User: The target is a DUF6950 domain-containing protein from a viral metagenome, possibly a single domain of it, and the binder is a nanobody.

Target: MRCPGWEYSLVAYANAQLGRPFLWGETDCFSLAREALGVILAPNPLANVPGYTSREEADEVAGAVLDVADALERLGAYSRPISFAQQGDVVTIPGDDGSGLPRFGFVPDGRGRLMTSDPIGGVEILPLNNAPAGSLAWRWA

Starting binder: QVQLQESGGGLVQPGGSLRLSCAASGTIVSISSLGWYRQAPGKERELVASILDEEYIRYAESVEGRFTISRDNVKNTLYLQMNSLKPEDTAMYYCRDNFWLSWGQGTQVTVSS

Computed backbone of the complex, before any changes:
């Protein structure tokens, strides 16, 4: 069930993250998307994914997941091509490091952008229209 | 994929100026996903500046007020104007695509008497 006023709350959440450094379990790309969903939906469909405080712990959590797309579908999401992304969608961006794990992001507003992070650049906003081929928007009904 | 080529580095005295360019080619829709990074000897790479649009521009604290990021969408080129250079700005400067996390080859900036 979507929370009342979630659209405003999501913009406020995103603005609070701008300029923050990368921190495992807080501002890494998955943690950003999970907390964003907590602003949008009650209950949060990602709430039961184990927390972590280091890269090694994050890798352990990720290693328990064989297929991220399948896991999201089992949690009640459906995918759309990235060109149909809307405010509140979680985004997966294909990894190019050979791991098979995507980067996560979310669409904070209706301005054609997504929020994500990486260890060097920290929390960042990127244009949706530059998203790599194979990127998907994920939505919960 | 995007190919990135930096240029404009060199040797300059303290207080001097340089302008770096990053020419982007390949399968690029917009240079709005590009940023400037640097790596000083013995240090990790760090963000220097990034620009999405006129309303969202980030600078590292150490360069704010001295460096200006800009872009030319017609030429697919990202710029970094570096003024009031200090020895601490000595580093290899890189352009990076923040979606693909892919790097240019870098251009050396050396600020020395």
């Amino acid at each position: 069930m979507r929370c009342p006023g979630w659209e405003y709350s999501l913009v406020a959440y995103a603005n609070a993250q701008l300029g923050r450094p990368f921190l495992w379990g807080e501002t890494d790309c998955f943690s950003l998307a999970r907390e964003a969903l907590g602003v949008i939906l009650a209950p949060n469909p990602l709430a039961n994914v184990p927390g972590y405080t280091s890269r090694e712990e994050a890798d352990e959590v990720a290693g328990a997941v064989l297929d991220v797309a399948d896991a999201l579908e089992r949690l009640g999401a459906y995918s759309r091509p990235i060109s149909f992304a809307q405010q509140g969608d979680v985004v997966t961006i294909p990894g190019d490091d050979g791991s098979g794990l995507p980067r996560f992001g979310f669409v904070p507003d209706g301005r054609g952008r997504l929020m994500t992070s990486d260890p060097i650049g920290g929390v960042e906003i990127l244009p949706l229209n530059n998203a790599p081929a194979g990127s998907l928007a994920w939505r919960w009904a | 994929q995007v190919q990135l080529q930096e240029s404009g580095g060199g040797l300059v005295q303290p207080g001097g100026s340089l302008r770096l360019s990053c020419a982007a080619s390949g399968t690029i829709v917009s240079i709005s996903s590009l940023g400037w990074y640097r790596q000083a000897p013995g240090k990790e790479r760090e963000l220097v500046a990034s620009i999405l649009d006129e309303e969202y521009i980030r600078y590292a604290e150490s360069v704010e007020g001295r460096f200006t990021i800009s872009r030319d969408n017609v030429k697919n080129t990202l710029y970094l104007q570096m003024n009031s250079l200090k020895p601490e700005d000595t580093a290899m400067y890189y352009c990076r695509d923040n979606f693909w996390l892919s790097w240019g080859q870098g251009t050396q900036v050396t600020v020395s008497s």

What is the site like?

Advisor: It spans strands, loops and a little helix. The target offers a nonpolar patch around L126, P127 and P132, with charged R103, R111, D118 and E124 nearby. Every structure and binding effect here is computed, not measured. Numbering runs sequentially along each chain, without an antibody scheme.

User: Binder E55 forms a salt bridge with target R111, and F99 rests on the nonpolar patch. Is E55->Y with F99->E a predicted improvement?

Advisor: No, it's a large step backward, with no reliable pose. Losing an ion pair and putting a charge against nonpolar residues could both hurt.

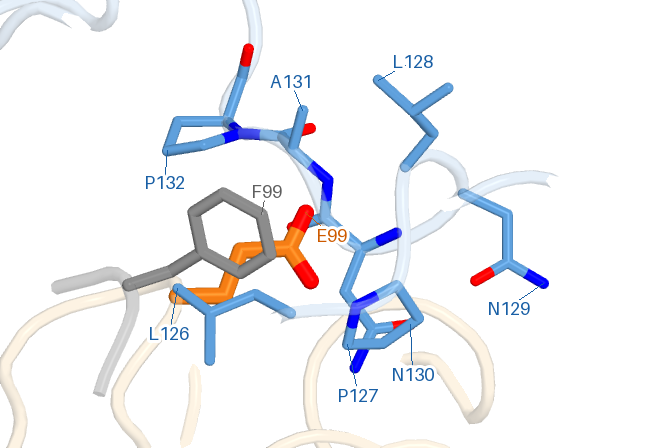
F99->E laid onto the earlier pose near target L126, P127 and P132, with the old side chain gray, the new orange and target residues blue. In every panel, a dashed line is a polar contact in that particular model; the description keeps to bonds found in a majority of the models.

User: Binder Y56 touches target L18, N98 meets R103, E124 and L126, and L101 meets R103 and D118. What consequence do Y56->M, N98->W and L101->W have?

Advisor: Predicted binding becomes much weaker, and the binder's placement is uncertain. Two bulky rings may crowd CDR3 against a largely charged surface.

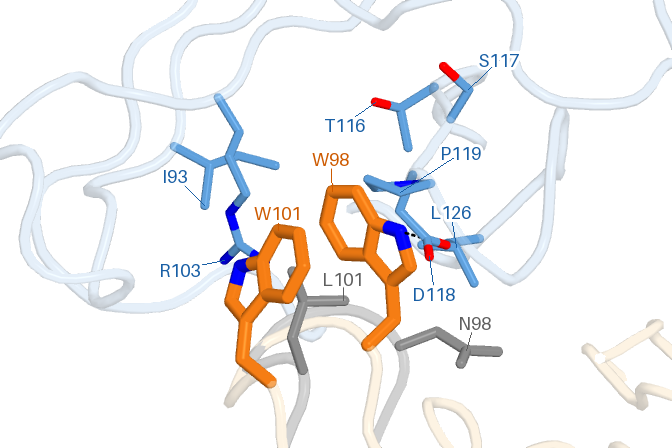
N98->W and L101->W near target R103, D118 and L126.

User: Binder R96 pairs with target D118 and E124. Suppose R96->L is introduced with Y56->F, beside target L18. What happens?

Advisor: Binding is expected to weaken greatly, as no convincing complex emerges. Leucine cannot pair with those acids, though the lost tyrosine hydroxyl may matter too.

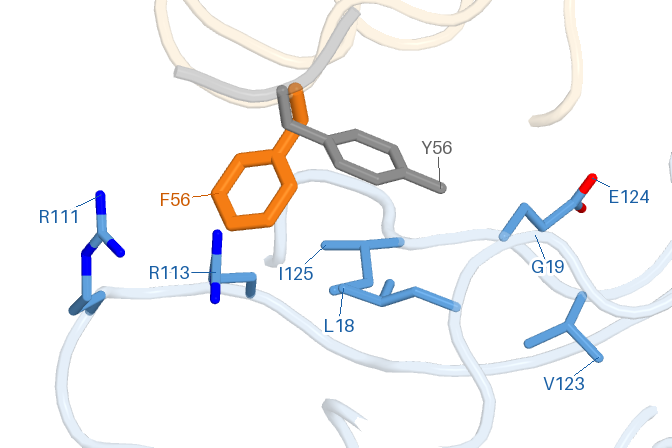
Y56->F laid onto the earlier pose near target L18 and I125.

User: Claim: Y56->K and R96->K, at those same contacts, make a better predicted binder. Agree or disagree?

Advisor: Disagree; it is predicted to bind far worse, without a dependable pose. Lysine keeps the charge at 96, so either arginine's shape matters or position 56 suffers from the change.

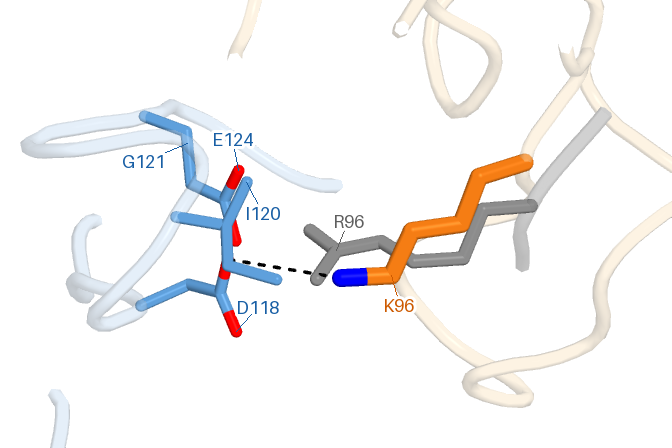
R96->K near target D118 and E124.

User: Binder V29 lies against target N129, and L101 against R103 and D118. Is V29->T with L101->Q predicted to bind less well?

Advisor: Yes, much weaker binding is predicted, and no pose is trustworthy. The original contacts don't explain so large a loss.

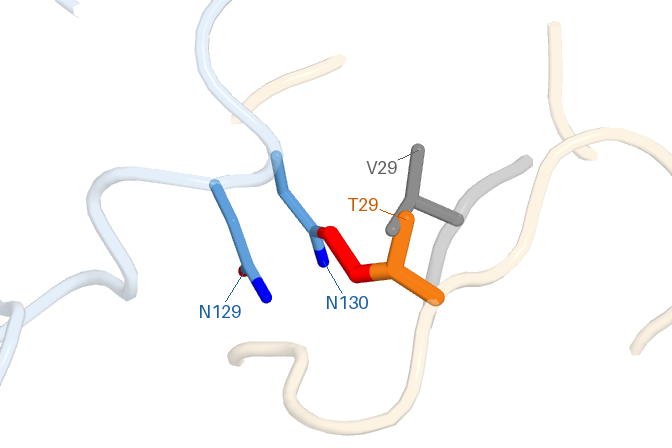
V29->T near target N129 and N130.

User: Binder F99 covers the nonpolar patch, and L101 adjoins target R103 and D118. Would F99->Y with L101->R be a stronger or weaker candidate?

Advisor: Stronger, the prediction suggests, and it becomes the best design so far. Y99 keeps the packing and adds a hydrogen bond to target P127's backbone. R101 pairs with target D118, despite the like charge of R103 nearby. Either gain may offset binder R96 losing its bridge to target E124.

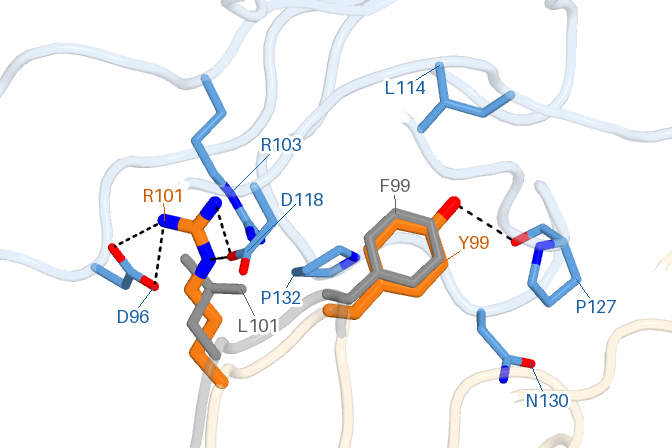
F99->Y and L101->R near target R103, D118 and P127.

User: In this new design, V29 grazes target N129 and N130, Y56 touches L18 and I125, and Y99 covers the patch. Are V29->Y, Y56->K and Y99->L together an improvement?

Advisor: No, they are a large predicted step backward, leaving the pose unresolved. Both replaced tyrosines lay on nonpolar surface, which lysine and the shorter leucine may cover poorly.

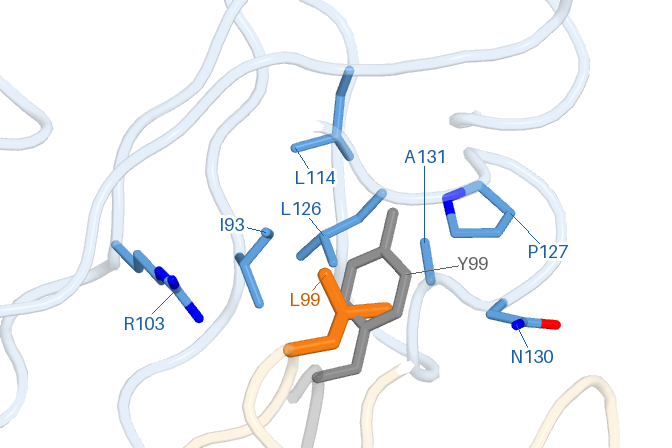
Y99->L near target I93, L114 and L126.

User: Binder S33 hydrogen-bonds to target N130, which V29 brushes. What do V29->I and S33->V do to binding?

Advisor: It becomes much weaker in the model, with no settled pose. Extra bulk may fit badly in CDR1, but the contacts leave the cause open.

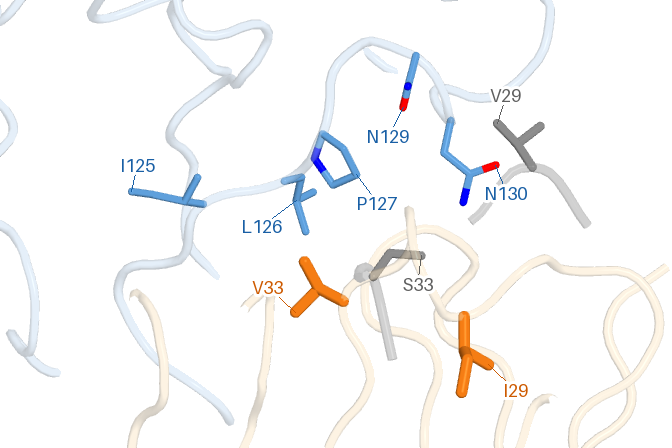
S33->V and V29->I near target P127, N129 and N130.

User: Binder E55 pairs with target R111, and Y99 bonds to P127's backbone. Suppose E55->D and Y99->F are introduced?

Advisor: Binding is expected to weaken. D55 keeps the salt bridge, while F99 keeps the packing but loses the P127 bond. That hydroxyl may be useful when an aromatic ring occupies this position.

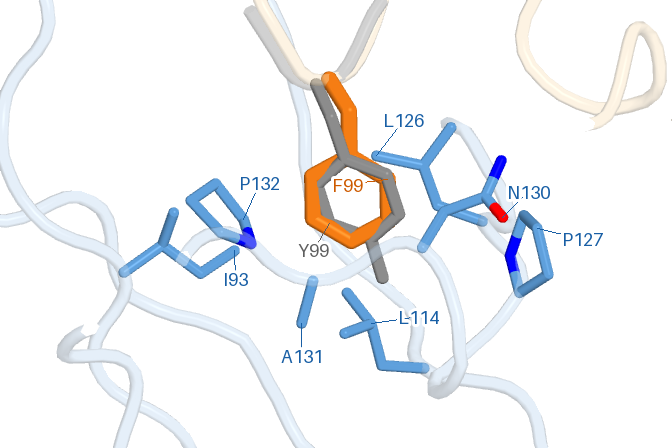
Y99->F near target L126, P127 and N130.

User: Binder V29 skims target N129 and N130, Y56 touches L18 and I125, and N98 makes a backbone bond to R103. Claim: V29->T, Y56->I and N98->T improve predicted binding. Agree?

Advisor: Disagree; predicted binding is far worse. T29 and T98 gain hydrogen bonds to target N130 and E124, respectively. However, I56 hardly reaches target L18, and binder L52 loses its packing. Loosening CDR2 plausibly outweighs the new bonds.

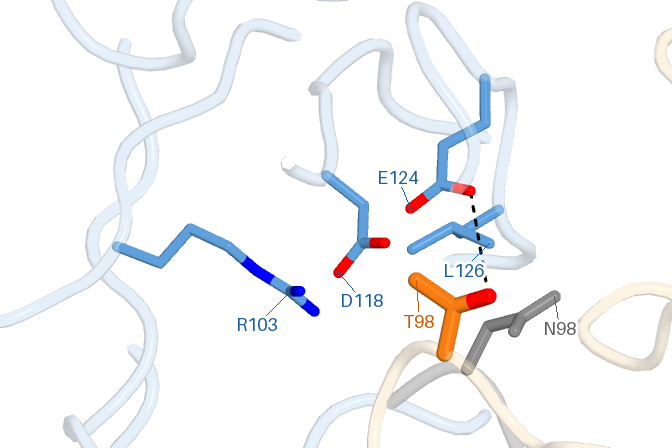
N98->T near target R103, D118 and E124.

User: Binder S33 bonds to target N130, and Y99 spans the patch. Is weaker binding expected from S33->D with Y99->W?

Advisor: Yes, much weaker binding is expected. Yet D33 still bonds to target N130 and now touches P127, while W99 retains tyrosine's contacts. These contacts don't account for the drop.

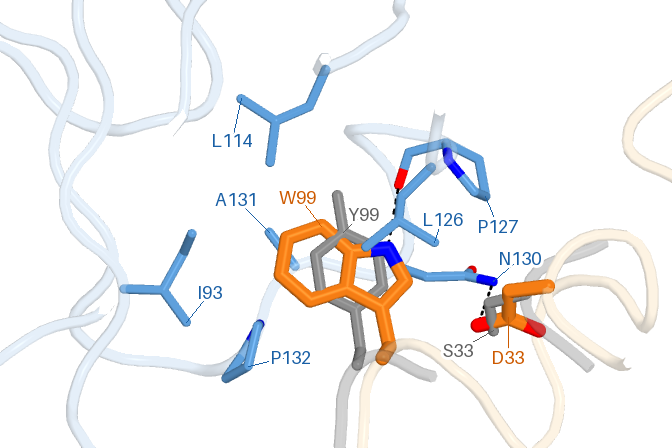
Y99->W and S33->D near target P127, N130 and P132.

User: Binder Y99 sits on the patch, and R101 pairs with target D118. Is Y99->L with R101->G a stronger or weaker candidate?

Advisor: Far weaker, as modelled, with no credible docking arrangement. Glycine gives up the salt bridge and may loosen CDR3, while leucine has less reach.

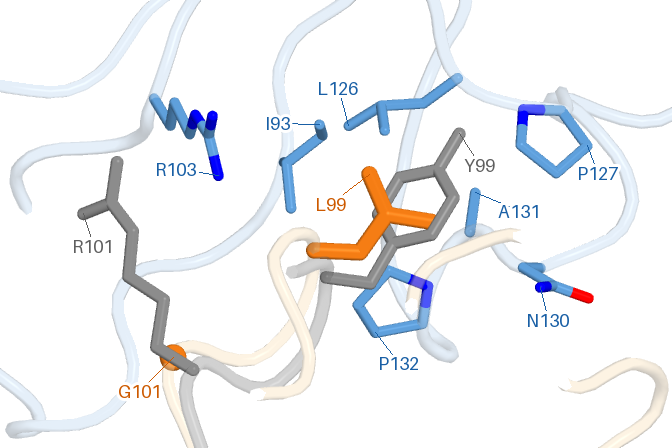
Y99->L and R101->G near target R103, L126 and P127.

User: Binder Y56 touches target L18 and I125, and R58 bonds to the backbone of G121 and V123. Is Y56->V with R58->L an improvement?

Advisor: No, it's a large step backward in the prediction, which yields no firm pose. Leucine's side chain cannot make those hydrogen bonds, and valine probably covers less surface.

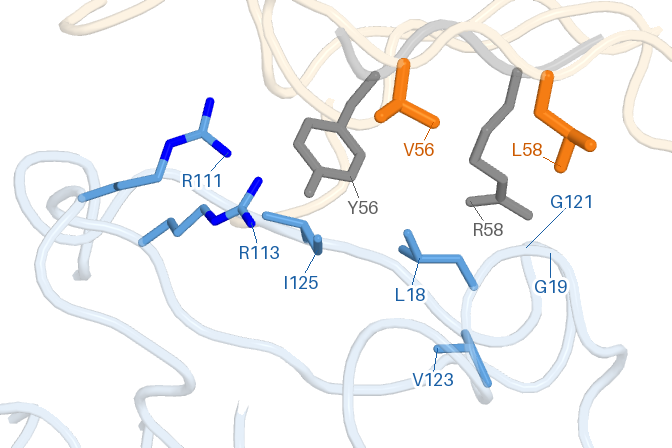
Y56->V and R58->L near target L18, G121, V123 and I125.

User: Binder D53 has no stable contact, E55 pairs with target R111, and Y56 meets L18 and I125. What follows from D53->N, E55->F and Y56->W?

Advisor: Modelled binding becomes much weaker, and the pose is uncertain. Stripping acids from a loop near target R111 and R113 is a plausible cause, as is the added bulk.

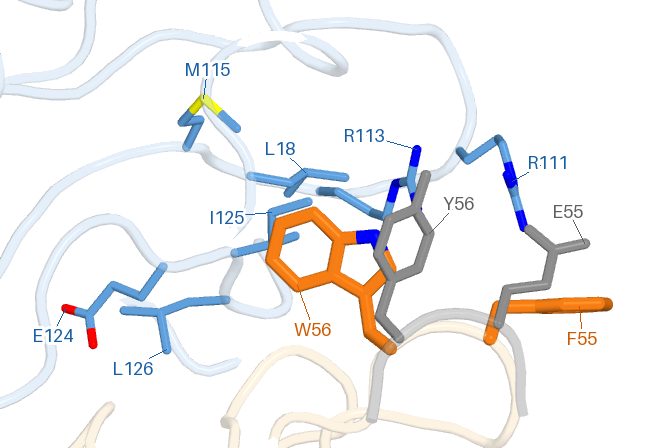
Y56->W and E55->F laid onto the earlier pose near target L18, R111 and R113.

User: Binder W100 leans on target P132, and E55 pairs with R111. Suppose E55->D and W100->R are introduced. What happens?

Advisor: Binding is expected to improve, making this the best design so far. D55 preserves the bridge, and R100 hydrogen-bonds to target N130's backbone. That bond may help, although neither mutation is tested alone.

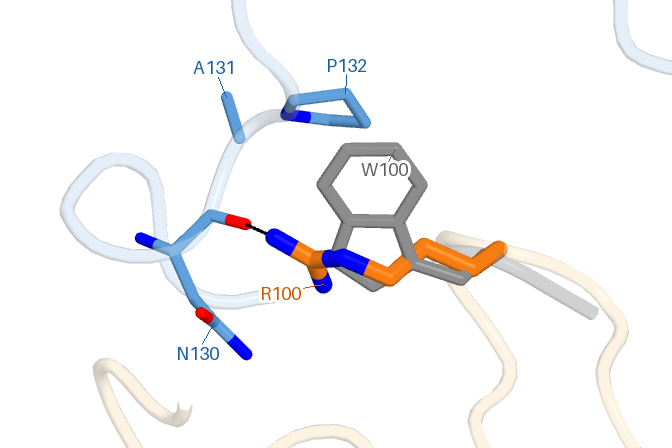
W100->R near target N130, A131 and P132.

User: Here binder R101 pairs with target D96 as well as D118, and Y99 still covers the patch. Claim: Y99->L with R101->S is predicted to bind better. Agree?

Advisor: Disagree; it is predicted to bind worse. L99 touches target L126, P127 and N130 but misses I93, L114, A131 and P132, and the backbone bond to R103 goes. S101 only grazes target D96. The lost salt bridges and reduced coverage probably both contribute.

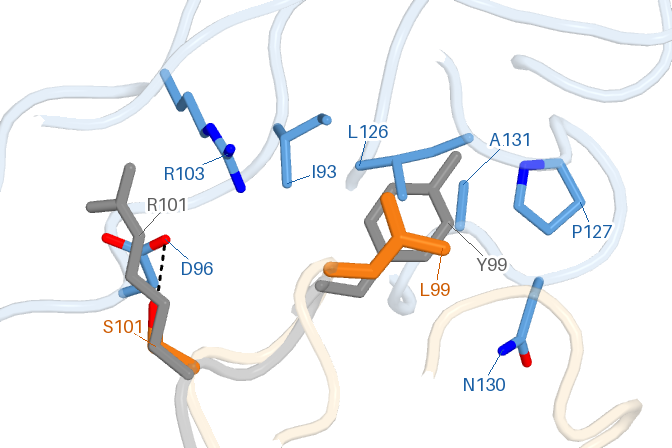
Y99->L and R101->S near target D96, R103 and L126.

User: Binder Y56 touches target L18 and I125, and Y99 bonds to P127. Would Y56->L with Y99->F be expected to bind less well?

Advisor: Yes, weaker binding is predicted. L56 keeps only target L18, F99 loses P127, and binder L52 slips off target R113, I125 and P127. As with isoleucine, a smaller residue at 56 may unsettle CDR2.

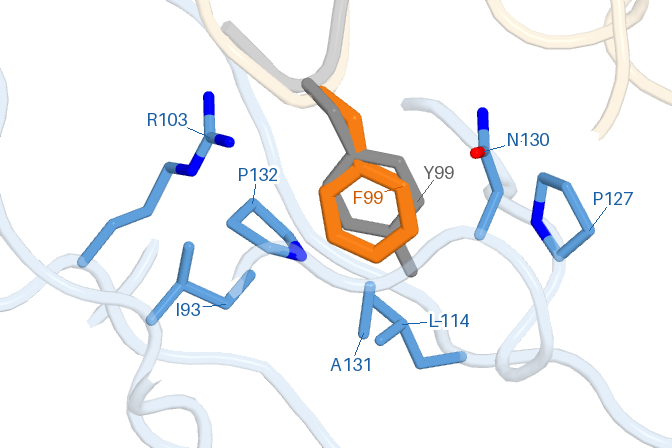
Y99->F near target L114, P127 and P132.

User: Binder I31 has no lasting contact, N98 grazes target R103, E124 and L126, and Y99 covers the patch. Do I31->E, N98->D and Y99->M give a stronger or weaker candidate?

Advisor: Much stronger, by prediction, so all three are kept. E31 lightly touches target P127, N129 and N130. D98 makes a backbone bond to target R103, though it sits near the like-charged E124. M99 keeps its own backbone bond to R103 and packs on target L126, P127 and N130 through P132, giving up I93, L114 and the P127 bond. Binder S30 and S33 also lose their bonds to target N130. Flexible methionine may fit the patch well, but the contacts don't clearly explain the gain or single out a mutation.

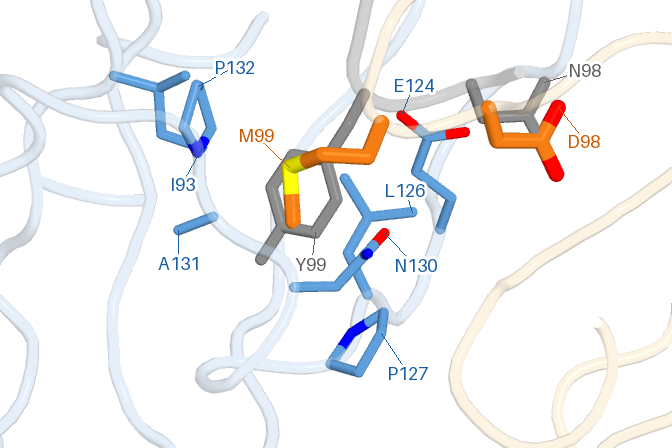
Y99->M and N98->D near target E124, L126, P127 and P132.

User: Which design is best overall?

Advisor: That last variant, which has a confidently modelled interface and is predicted to bind far better than the start. It carries I31->E, E55->D, N98->D, F99->M, W100->R and L101->R.

Final binder: QVQLQESGGGLVQPGGSLRLSCAASGTIVSESSLGWYRQAPGKERELVASILDEDYIRYAESVEGRFTISRDNVKNTLYLQMNSLKPEDTAMYYCRDDMRRSWGQGTQVTVSS

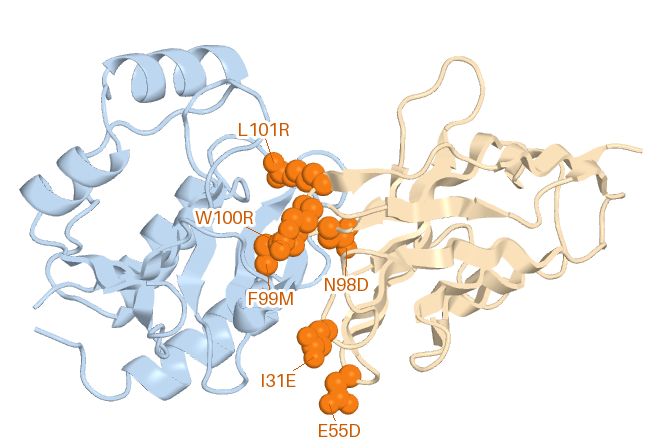
The whole final complex, with the target pale blue, the binder pale orange and side chains that differ from the start as orange spheres.

User: What does this target want from a binder?

Advisor: In CDR3, the predictions favor methionine or tyrosine at 99, covering target L126, P127 and P132, with the backbones of 98 and 99 bonding to target R103. They favor arginines around them: binder R96 for target D118, R100 for N130's backbone, and R101 for D96 and D118.

In CDR2, they favor acids at 53 and 55 facing target R113 and R111, tyrosine at 56 against L18 and I125, and arginine at 58 for the backbone of G121 and V123. Binder L52 packs on target I125 and P127, while framework Y37 and W103 rest on target I120.

They disfavor variants that replace Y56, R58, R96 or S33, remove the charge at 55 or 101, or put leucine, glutamate or tryptophan at 99. All these mutations come in combinations, so each individual preference remains an inference.